The target was the plasmid stabilization protein from Flavobacterium.

Target sequence: MKLTVSLRAKKDIRQALKWYEDKQKGLGRRFVDTIRQEFDFIKNNPDSYQIRYKNVHTAVVSVFPYLIHYALDLNKNQITILAVIHTSLNPQKWK

Starting minibinder sequence: QISEELQELINQFKHTLKMFIKAAREVIKDPSPEAKKKFYHFGRNLAMLKKLIIEQIKKEANQ

Here is the predicted structure of the unmutated complex.
């Protein structure tokens, strides 16, 4: 199973990293490490999260109040991470 | 009547609870490291979803 991270999701992660690091030294690194662990779990268990829309699944991140939206294409053995969004934000960024 | 945001969190909680119960049954049947990892992972997901649901309820109660 191949996992790729979209440009939008990379931007989301960079913004969250900066926000957490500004709050506390080292917290941004903890956030990124947590996200990498969640990507590894998704890669190994891609059908374990609720489908939100068509082939798009939503995973909750442990420890940090973030959701990961990803597209699963079983025919191509491919996962695309679409967005990494704070749960308190209106999904307008995703509209 | 509840918000779309709260309903979505509840739906995720319900789905994750099903996965947690399935993982628990797998550990009981065969306590492999892989089965235990899934069980603990979904357990942590449920804990976070509970916190998010409580926070969302408080926000809507204070509107």
């Amino acid at each position: 199973m191949k996992l790729t991270v979209s440009l939008r999701a990379k931007k989301d992660i960079r913004q969250a990293l900066k926000w957490y690091e500004d709050k506390q030294k080292g917290l941004g690194r903890r956030f990124v490490d947590t996200i990498r662990q969640e990507f590894d779990f998704i890669k190994n268990n891609p059908d374990s999260y609720q489908i939100r829309y068509k082939n798009v699944h939503t995973a909750v991140v442990s420890v940090f109040p973030y959701l990961i939206h990803y597209a699963l294409d079983l025919n191509k053995n491919q996962i695309t991470i679409l967005a990494v969004i704070h749960t308190s934000l209106n999904p307008q960024k995703w509209k | 009547q509840i918000s779309e945001e709260l309903q979505e969190l509840i739906n995720q909680f319900k789905h994750t609870l099903k996965m947690f119960i399935k993982a628990a049954r797998e550990v009981i049947k065969d306590p492999s490291p892989e089965a235990k990892k899934k069980f603990y992972h979904f357990g942590r997901n449920l804990a976070m979803l509970k916190k998010l649901i409580i926070e969302q309820i408080k926000k809507e109660a204070n509107q």

All interfaces were generated by a model, and all effects on binding were predicted from them rather than measured.

## Candidate 1: E8->F

In the binder's first helix, E8 formed a salt bridge with target R52. With E8->F, the candidate scored level with the starting design, which remained the incumbent. The new ring lay against target R52, T58 and L67, so nonpolar contact may have roughly repaid the loss of the charge pair.

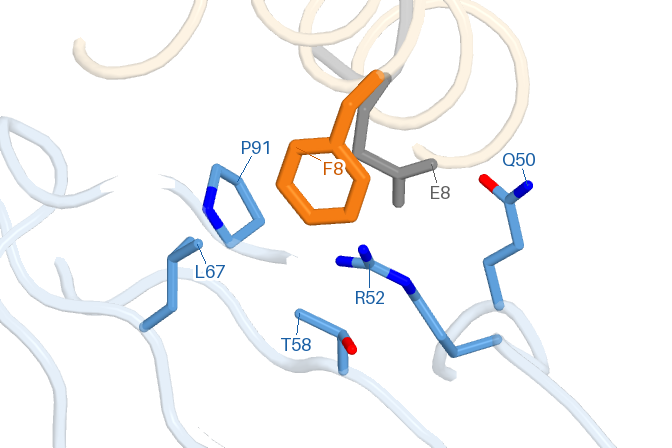
E8->F beside target R52, T58 and L67, with the old side chain gray, the new one orange and target residues blue. In every panel, a dashed line is a polar contact in that particular model; the description keeps to bonds found in a majority of the models.

## Candidate 2: M48->Q

M48, in the binder's second helix, rested against target V60, V63 and F64. M48->Q brought a predicted gain, and this candidate became the incumbent. Glutamine still touched V63 and added hydrogen bonds to the target backbone at V63 and F64. Despite its hydrophobic side chains, this loop apparently offered backbone groups that an amide could satisfy better than methionine.

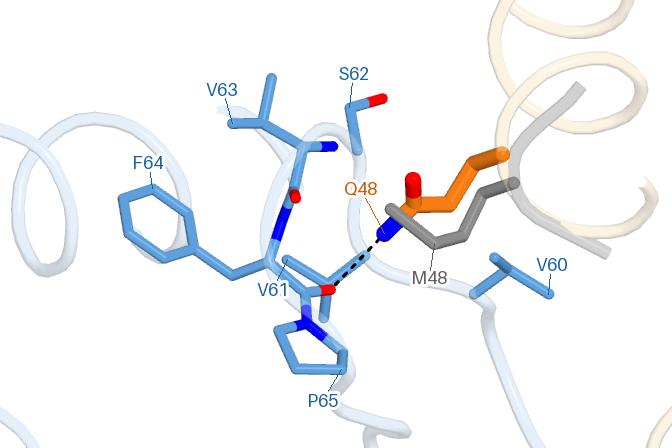
M48->Q alongside the target stretch from V60 to P65.

## Candidate 3: L49->P

L49->P replaced a second-helix leucine that leaned on target V60. The candidate was far less likely to bind, by the model, and was dropped. No reliable bound arrangement emerged. Proline lacks a backbone amide hydrogen, so it probably disturbed the helix right beside binder Q48, as well as removing the leucine contact.

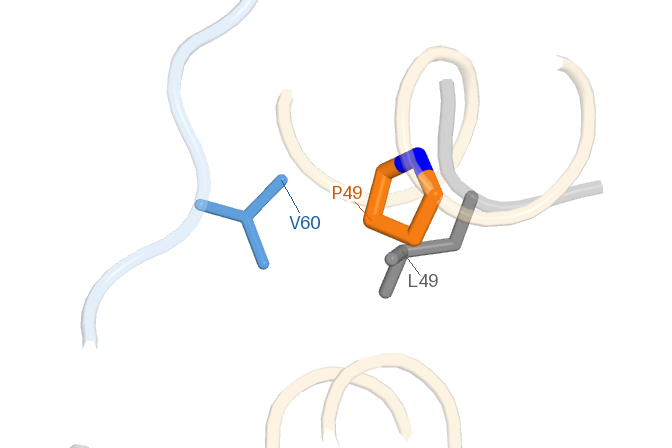
L49->P near target V60, with the variant overlaid on the incumbent's pose.

## Candidate 4: L52->M

Farther along the second helix, L52 touched target P65. L52->M scored below the incumbent, so leucine stayed. Methionine reached both P65 and T87 on the target, while binder E4 lost its contacts with target N90 and P91. That shift, or the cost of ordering a more flexible side chain, may have outweighed the extra reach.

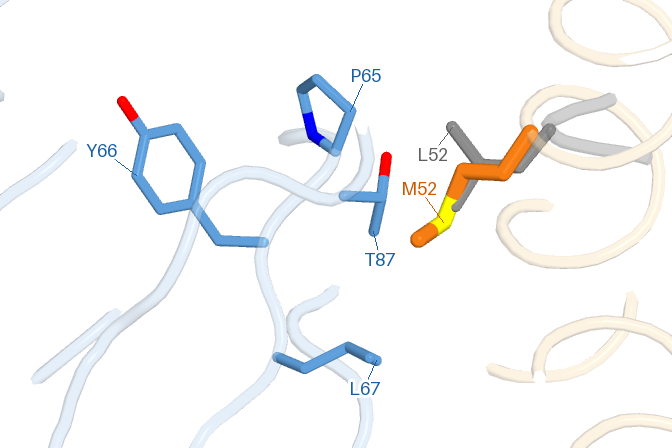
L52->M next to target P65 and T87.

## Candidate 5: E5->A, H15->Y, H41->F, L49->K

In the first helix, E5->A replaced a residue touching target N90, and H15->Y one that hydrogen-bonded to the target backbone at S48 and Q50. In the second, H41->F changed a partner of target F41 and Y49, and L49->K the leucine against target V60.

The combination was a large predicted loss and was discarded. The model could not place it with confidence. Lost histidine hydrogen bonds or a charge beside V60 were plausible causes, but no mutation could be singled out.

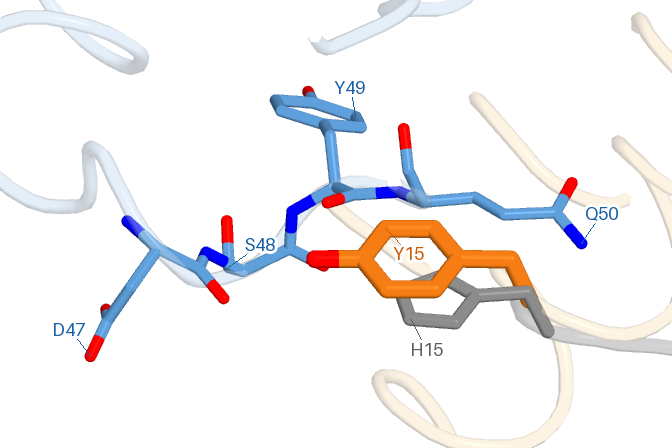
H15->Y near target S48, Y49 and Q50, with the variant superimposed on the incumbent's pose.

## Candidate 6: Q12->S

Q12, in the incumbent's first helix, lay against target T58 and V60. Q12->S was expected to help and was carried forward with Q48. Serine only grazed target Q50 and T58, but nearby contacts changed: binder E5 met target P91, binder E8 met target L67, and binder E4 moved its hydrogen bond from target N90 to Q92. The benefit may therefore have come indirectly, from how the helix settled.

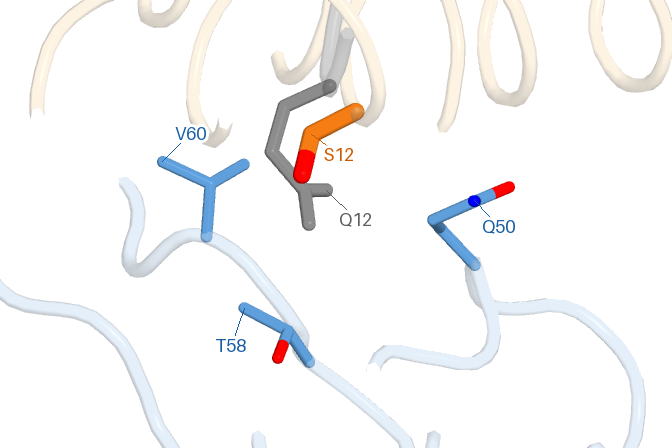
Q12->S among target Q50, T58 and V60.

## Candidate 7: K50->E

K50->E reversed the charge of a second-helix residue that had no consistent contact with the target. The candidate scored far below the incumbent and was set aside. Glutamate found no lasting partner either, so the contacts did not explain the result. Longer-range electrostatics or an effect on the binder's own fold may have been responsible.

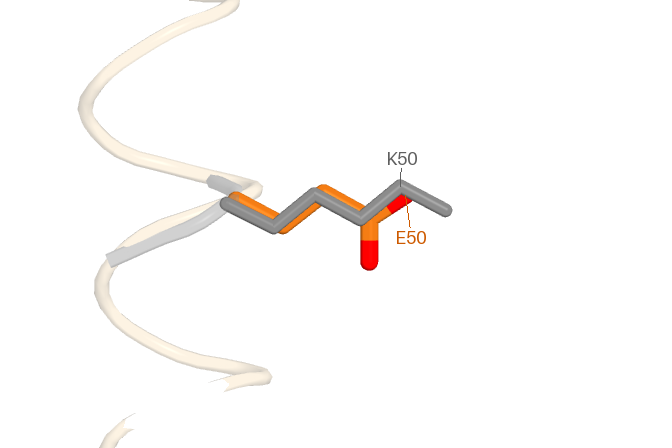
K50->E, with no target residue near enough to be drawn.

## Candidate 8: E5->D, E8->L, L9->I, K51->T

E5->D shortened a side chain lying along target L89, N90 and P91, while E8->L removed a salt bridge to target R52 and a hydrogen bond to T58. L9->I altered a first-helix contact with target T87, and K51->T a second-helix residue that only brushed target V63.

Together they were expected to hurt badly, and none was kept. D5 retained only target P91, L8 rested on target R52 and L67, and I9 and T51 made no persistent contact. A looser fit along the first helix may have contributed.

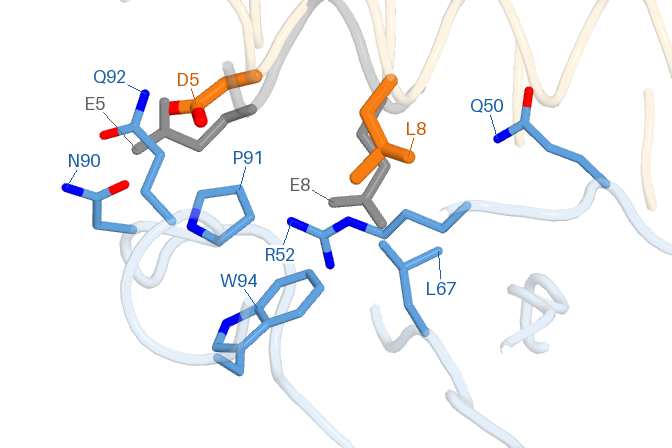
E8->L and E5->D with target R52, L67, N90 and P91.

## Candidate 9: E5->L

E5->L made the first-helix residue beside target L89, N90 and P91 nonpolar. Predicted binding was essentially unchanged, and the incumbent stood. Leucine merely skimmed target L67, T87 and P91, suggesting that neither the glutamate's charge nor its closer contact was essential.

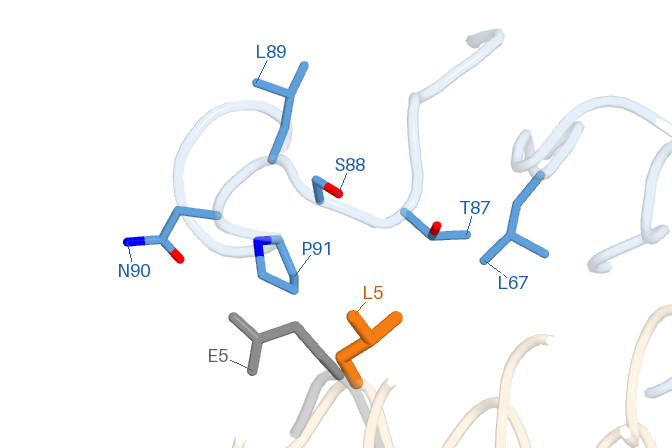
E5->L near target L67 and the stretch from T87 to P91.

## Candidate 10: E4->D

Near the start of the first helix, E4 touched target P91 and hydrogen-bonded to Q92. E4->D was expected neither to help nor to hurt, and was not adopted. The shorter aspartate still reached both residues but lacked the hydrogen bond, which probably contributed little at this edge of the interface.

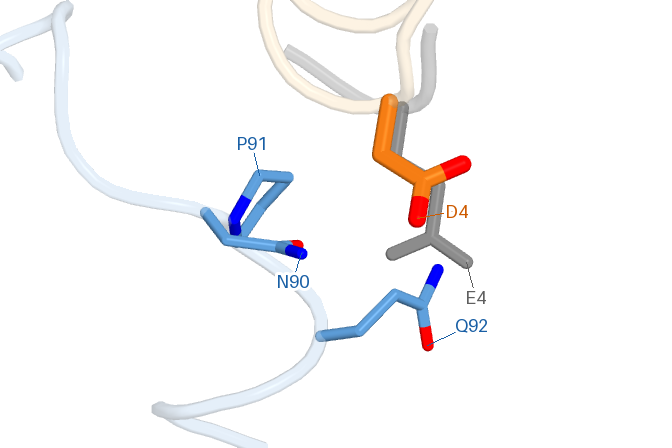
E4->D beside target N90, P91 and Q92.

## Candidate 11: E4->D, E5->D, N45->G, Q48->L

E4->D and E5->D shortened the binder's acidic residues near target P91. In the second helix, N45->G removed a side chain resting on target V60, and Q48->L replaced the amide that now bonded to the target backbone at V61 and F64.

By the model, this candidate was much less likely to bind, so the incumbent stayed. No dependable complex was predicted. Leucine's side chain cannot form hydrogen bonds and glycine tends to destabilize helices, making both likely contributors, although their effects were not separated.

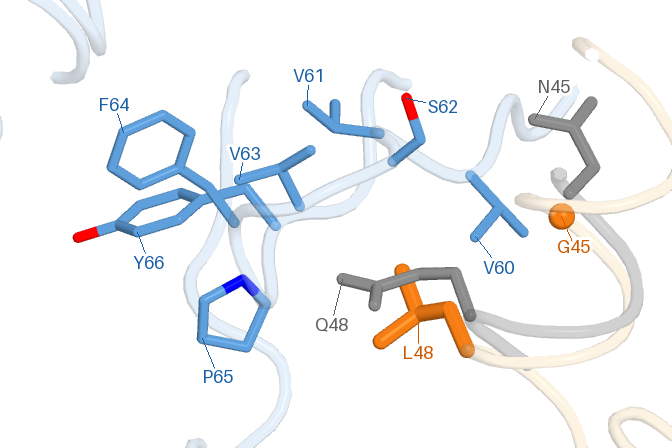
Q48->L and N45->G along target V60 through Y66.

## Candidate 12: E4->P, E8->S, M19->K, F42->L

E4->P changed the binder's contact with target P91 and Q92, and E8->S removed its salt bridge to target R52. M19->K, in the first helix, and F42->L, in the second, replaced residues that met target S48; F42 also lay against target F41.

A large predicted loss followed, and the set was rejected. With the binder's placement uncertain, no new contacts could be assigned. Disturbing several parts of the interface at once may have left too little to position it.

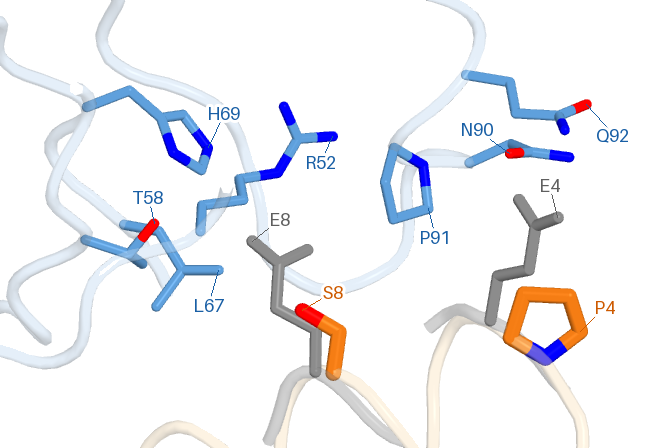
E8->S and E4->P near target R52, T58, P91 and Q92, with the variant laid over the incumbent's pose.

## Candidate 13: E8->H, N11->D, M19->Q, F42->L

E8->H replaced the charged partner of target R52, and N11->D changed a first-helix residue at the fringe of target Q50. They came with M19->Q, facing target S48, and F42->L, facing target F41 and S48.

The candidate scored far below the incumbent and went no further. H8 lay on target R52 and T58 without a salt bridge, L42 kept target F41 but lost S48, and D11 and Q19 retained their predecessors' contacts. Binder E4 also let go of target P91 and Q92. These losses may have added up, though their individual shares were unknown.

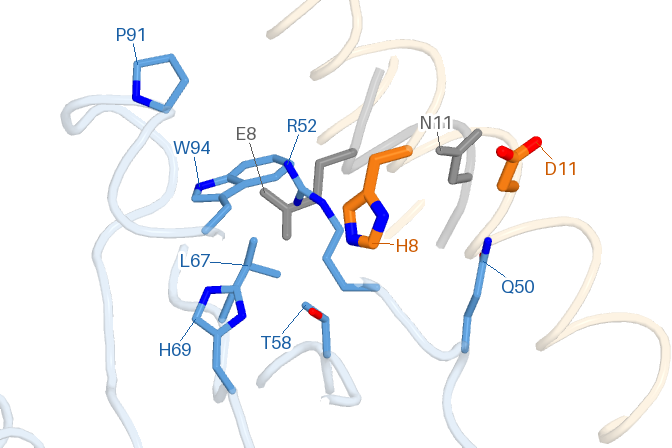
E8->H and N11->D with target Q50, R52 and T58.

## Candidate 14: H41->R

In the binder's second helix, H41 rested against target F41 and hydrogen-bonded to Y49. H41->R was expected to hurt, and histidine was retained. Arginine kept the F41 contact and formed a salt bridge with target E38, but lost the bond to Y49. The compact ring seemingly suited this site better than a long, flexible cation.

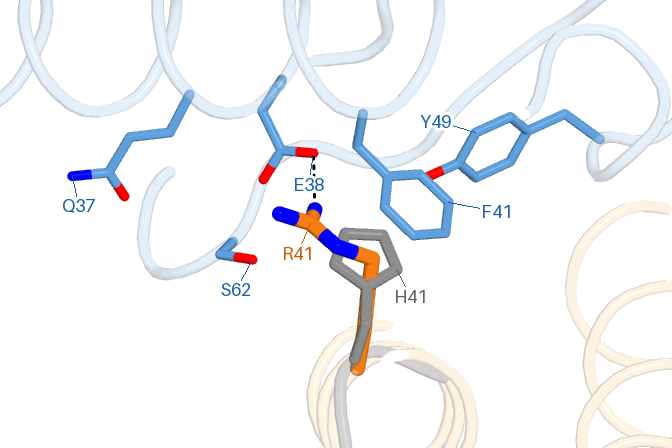
H41->R among target E38, F41 and Y49.

## Candidate 15: N11->F

N11->F put an aromatic ring on the first helix where asparagine had scarcely reached target Q50. The model rated the candidate less likely to bind, and it was dropped. Phenylalanine made fuller contact with Q50, while binder E4 lost its hydrogen bond to target Q92. That bond had seemed dispensable in candidate 10, so a poorly buried ring beside a polar residue was perhaps the better explanation.

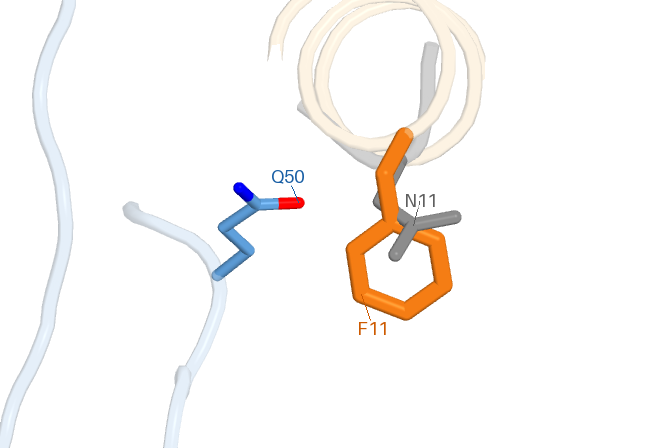
N11->F next to target Q50.

## Candidate 16: F42->Y

F42->Y added a hydroxyl to the second-helix ring that sat against target F41 and S48. The result was a predicted loss, leaving the incumbent in place. Tyrosine preserved both contacts and even hydrogen-bonded to S48, so the contacts alone gave no explanation. The new bond may not have repaid the cost of stripping water from the hydroxyl.

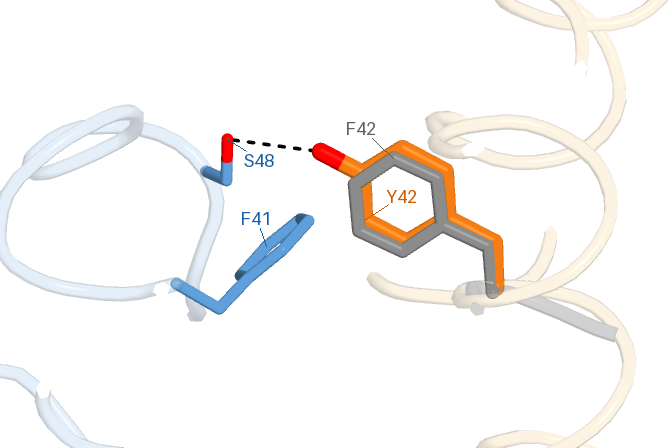
F42->Y beside target F41 and S48.

## Candidate 17: E8->F, S12->M, M19->Q, K59->R

In the first helix, E8->F removed the salt bridge to target R52, S12->M enlarged a residue that grazed target Q50 and T58, and M19->Q changed the contact with target S48. Late in the second helix, K59->R replaced a lysine that lightly touched target S88.

This candidate scored above the incumbent and replaced it. M12 spread across target T58, A59, V60 and L67 and made a backbone hydrogen bond with Q50. F8 lay on target R52 and T58, Q19 kept target S48, and R59 settled against target S88. Methionine's broad coverage of the target's strands was a plausible contributor, but no candidate isolated it.

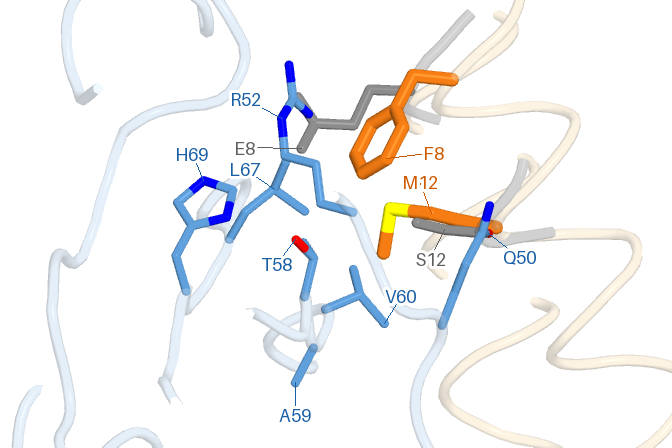
E8->F and S12->M with target Q50, R52, T58, A59, V60 and L67.

## What the predictions favored

Candidate 17 was the best design overall and, by the model, far more likely to bind than the start, with a confidently predicted interface. Its net mutations were E8->F, Q12->M, M19->Q, M48->Q and K59->R.

Final sequence: QISEELQFLINMFKHTLKQFIKAAREVIKDPSPEAKKKFYHFGRNLAQLKKLIIEQIKREANQ

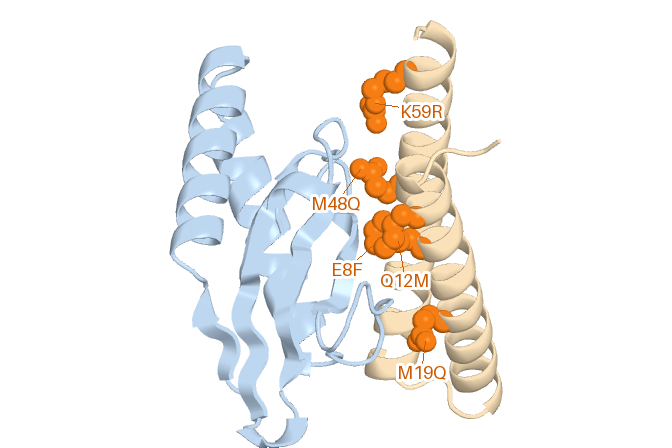
The whole final complex, with the target pale blue, the binder pale orange and side chains that differ from the start as orange spheres.

On the binder's second helix, the predictions favored an amide at position 48 to bond with the target backbone from V61 to F64. Around it, N45 and L49 covered target V60, and leucine was preferred to methionine at 52, against target P65. Beside target F41, histidine was preferred to arginine at binder position 41, and phenylalanine to tyrosine at 42.

On the first helix, H15 held the target backbone at S48 and Q50, although it was never mutated alone. Position 12 did well with serine and, alongside other mutations, with a methionine spanning the target's strands. Position 8 accepted either glutamate or phenylalanine against target R52, while positions 4 and 5 tolerated the single mutations tried.

The predictions argued against proline at 49, glutamate at 50, phenylalanine at 11, and combinations that removed the backbone-binding side chains at 15 or 48. They favored intact helices with polar groups matched to the target's backbone and nonpolar groups over its strands, whereas an added salt bridge or hydrogen bond did not by itself ensure a predicted gain.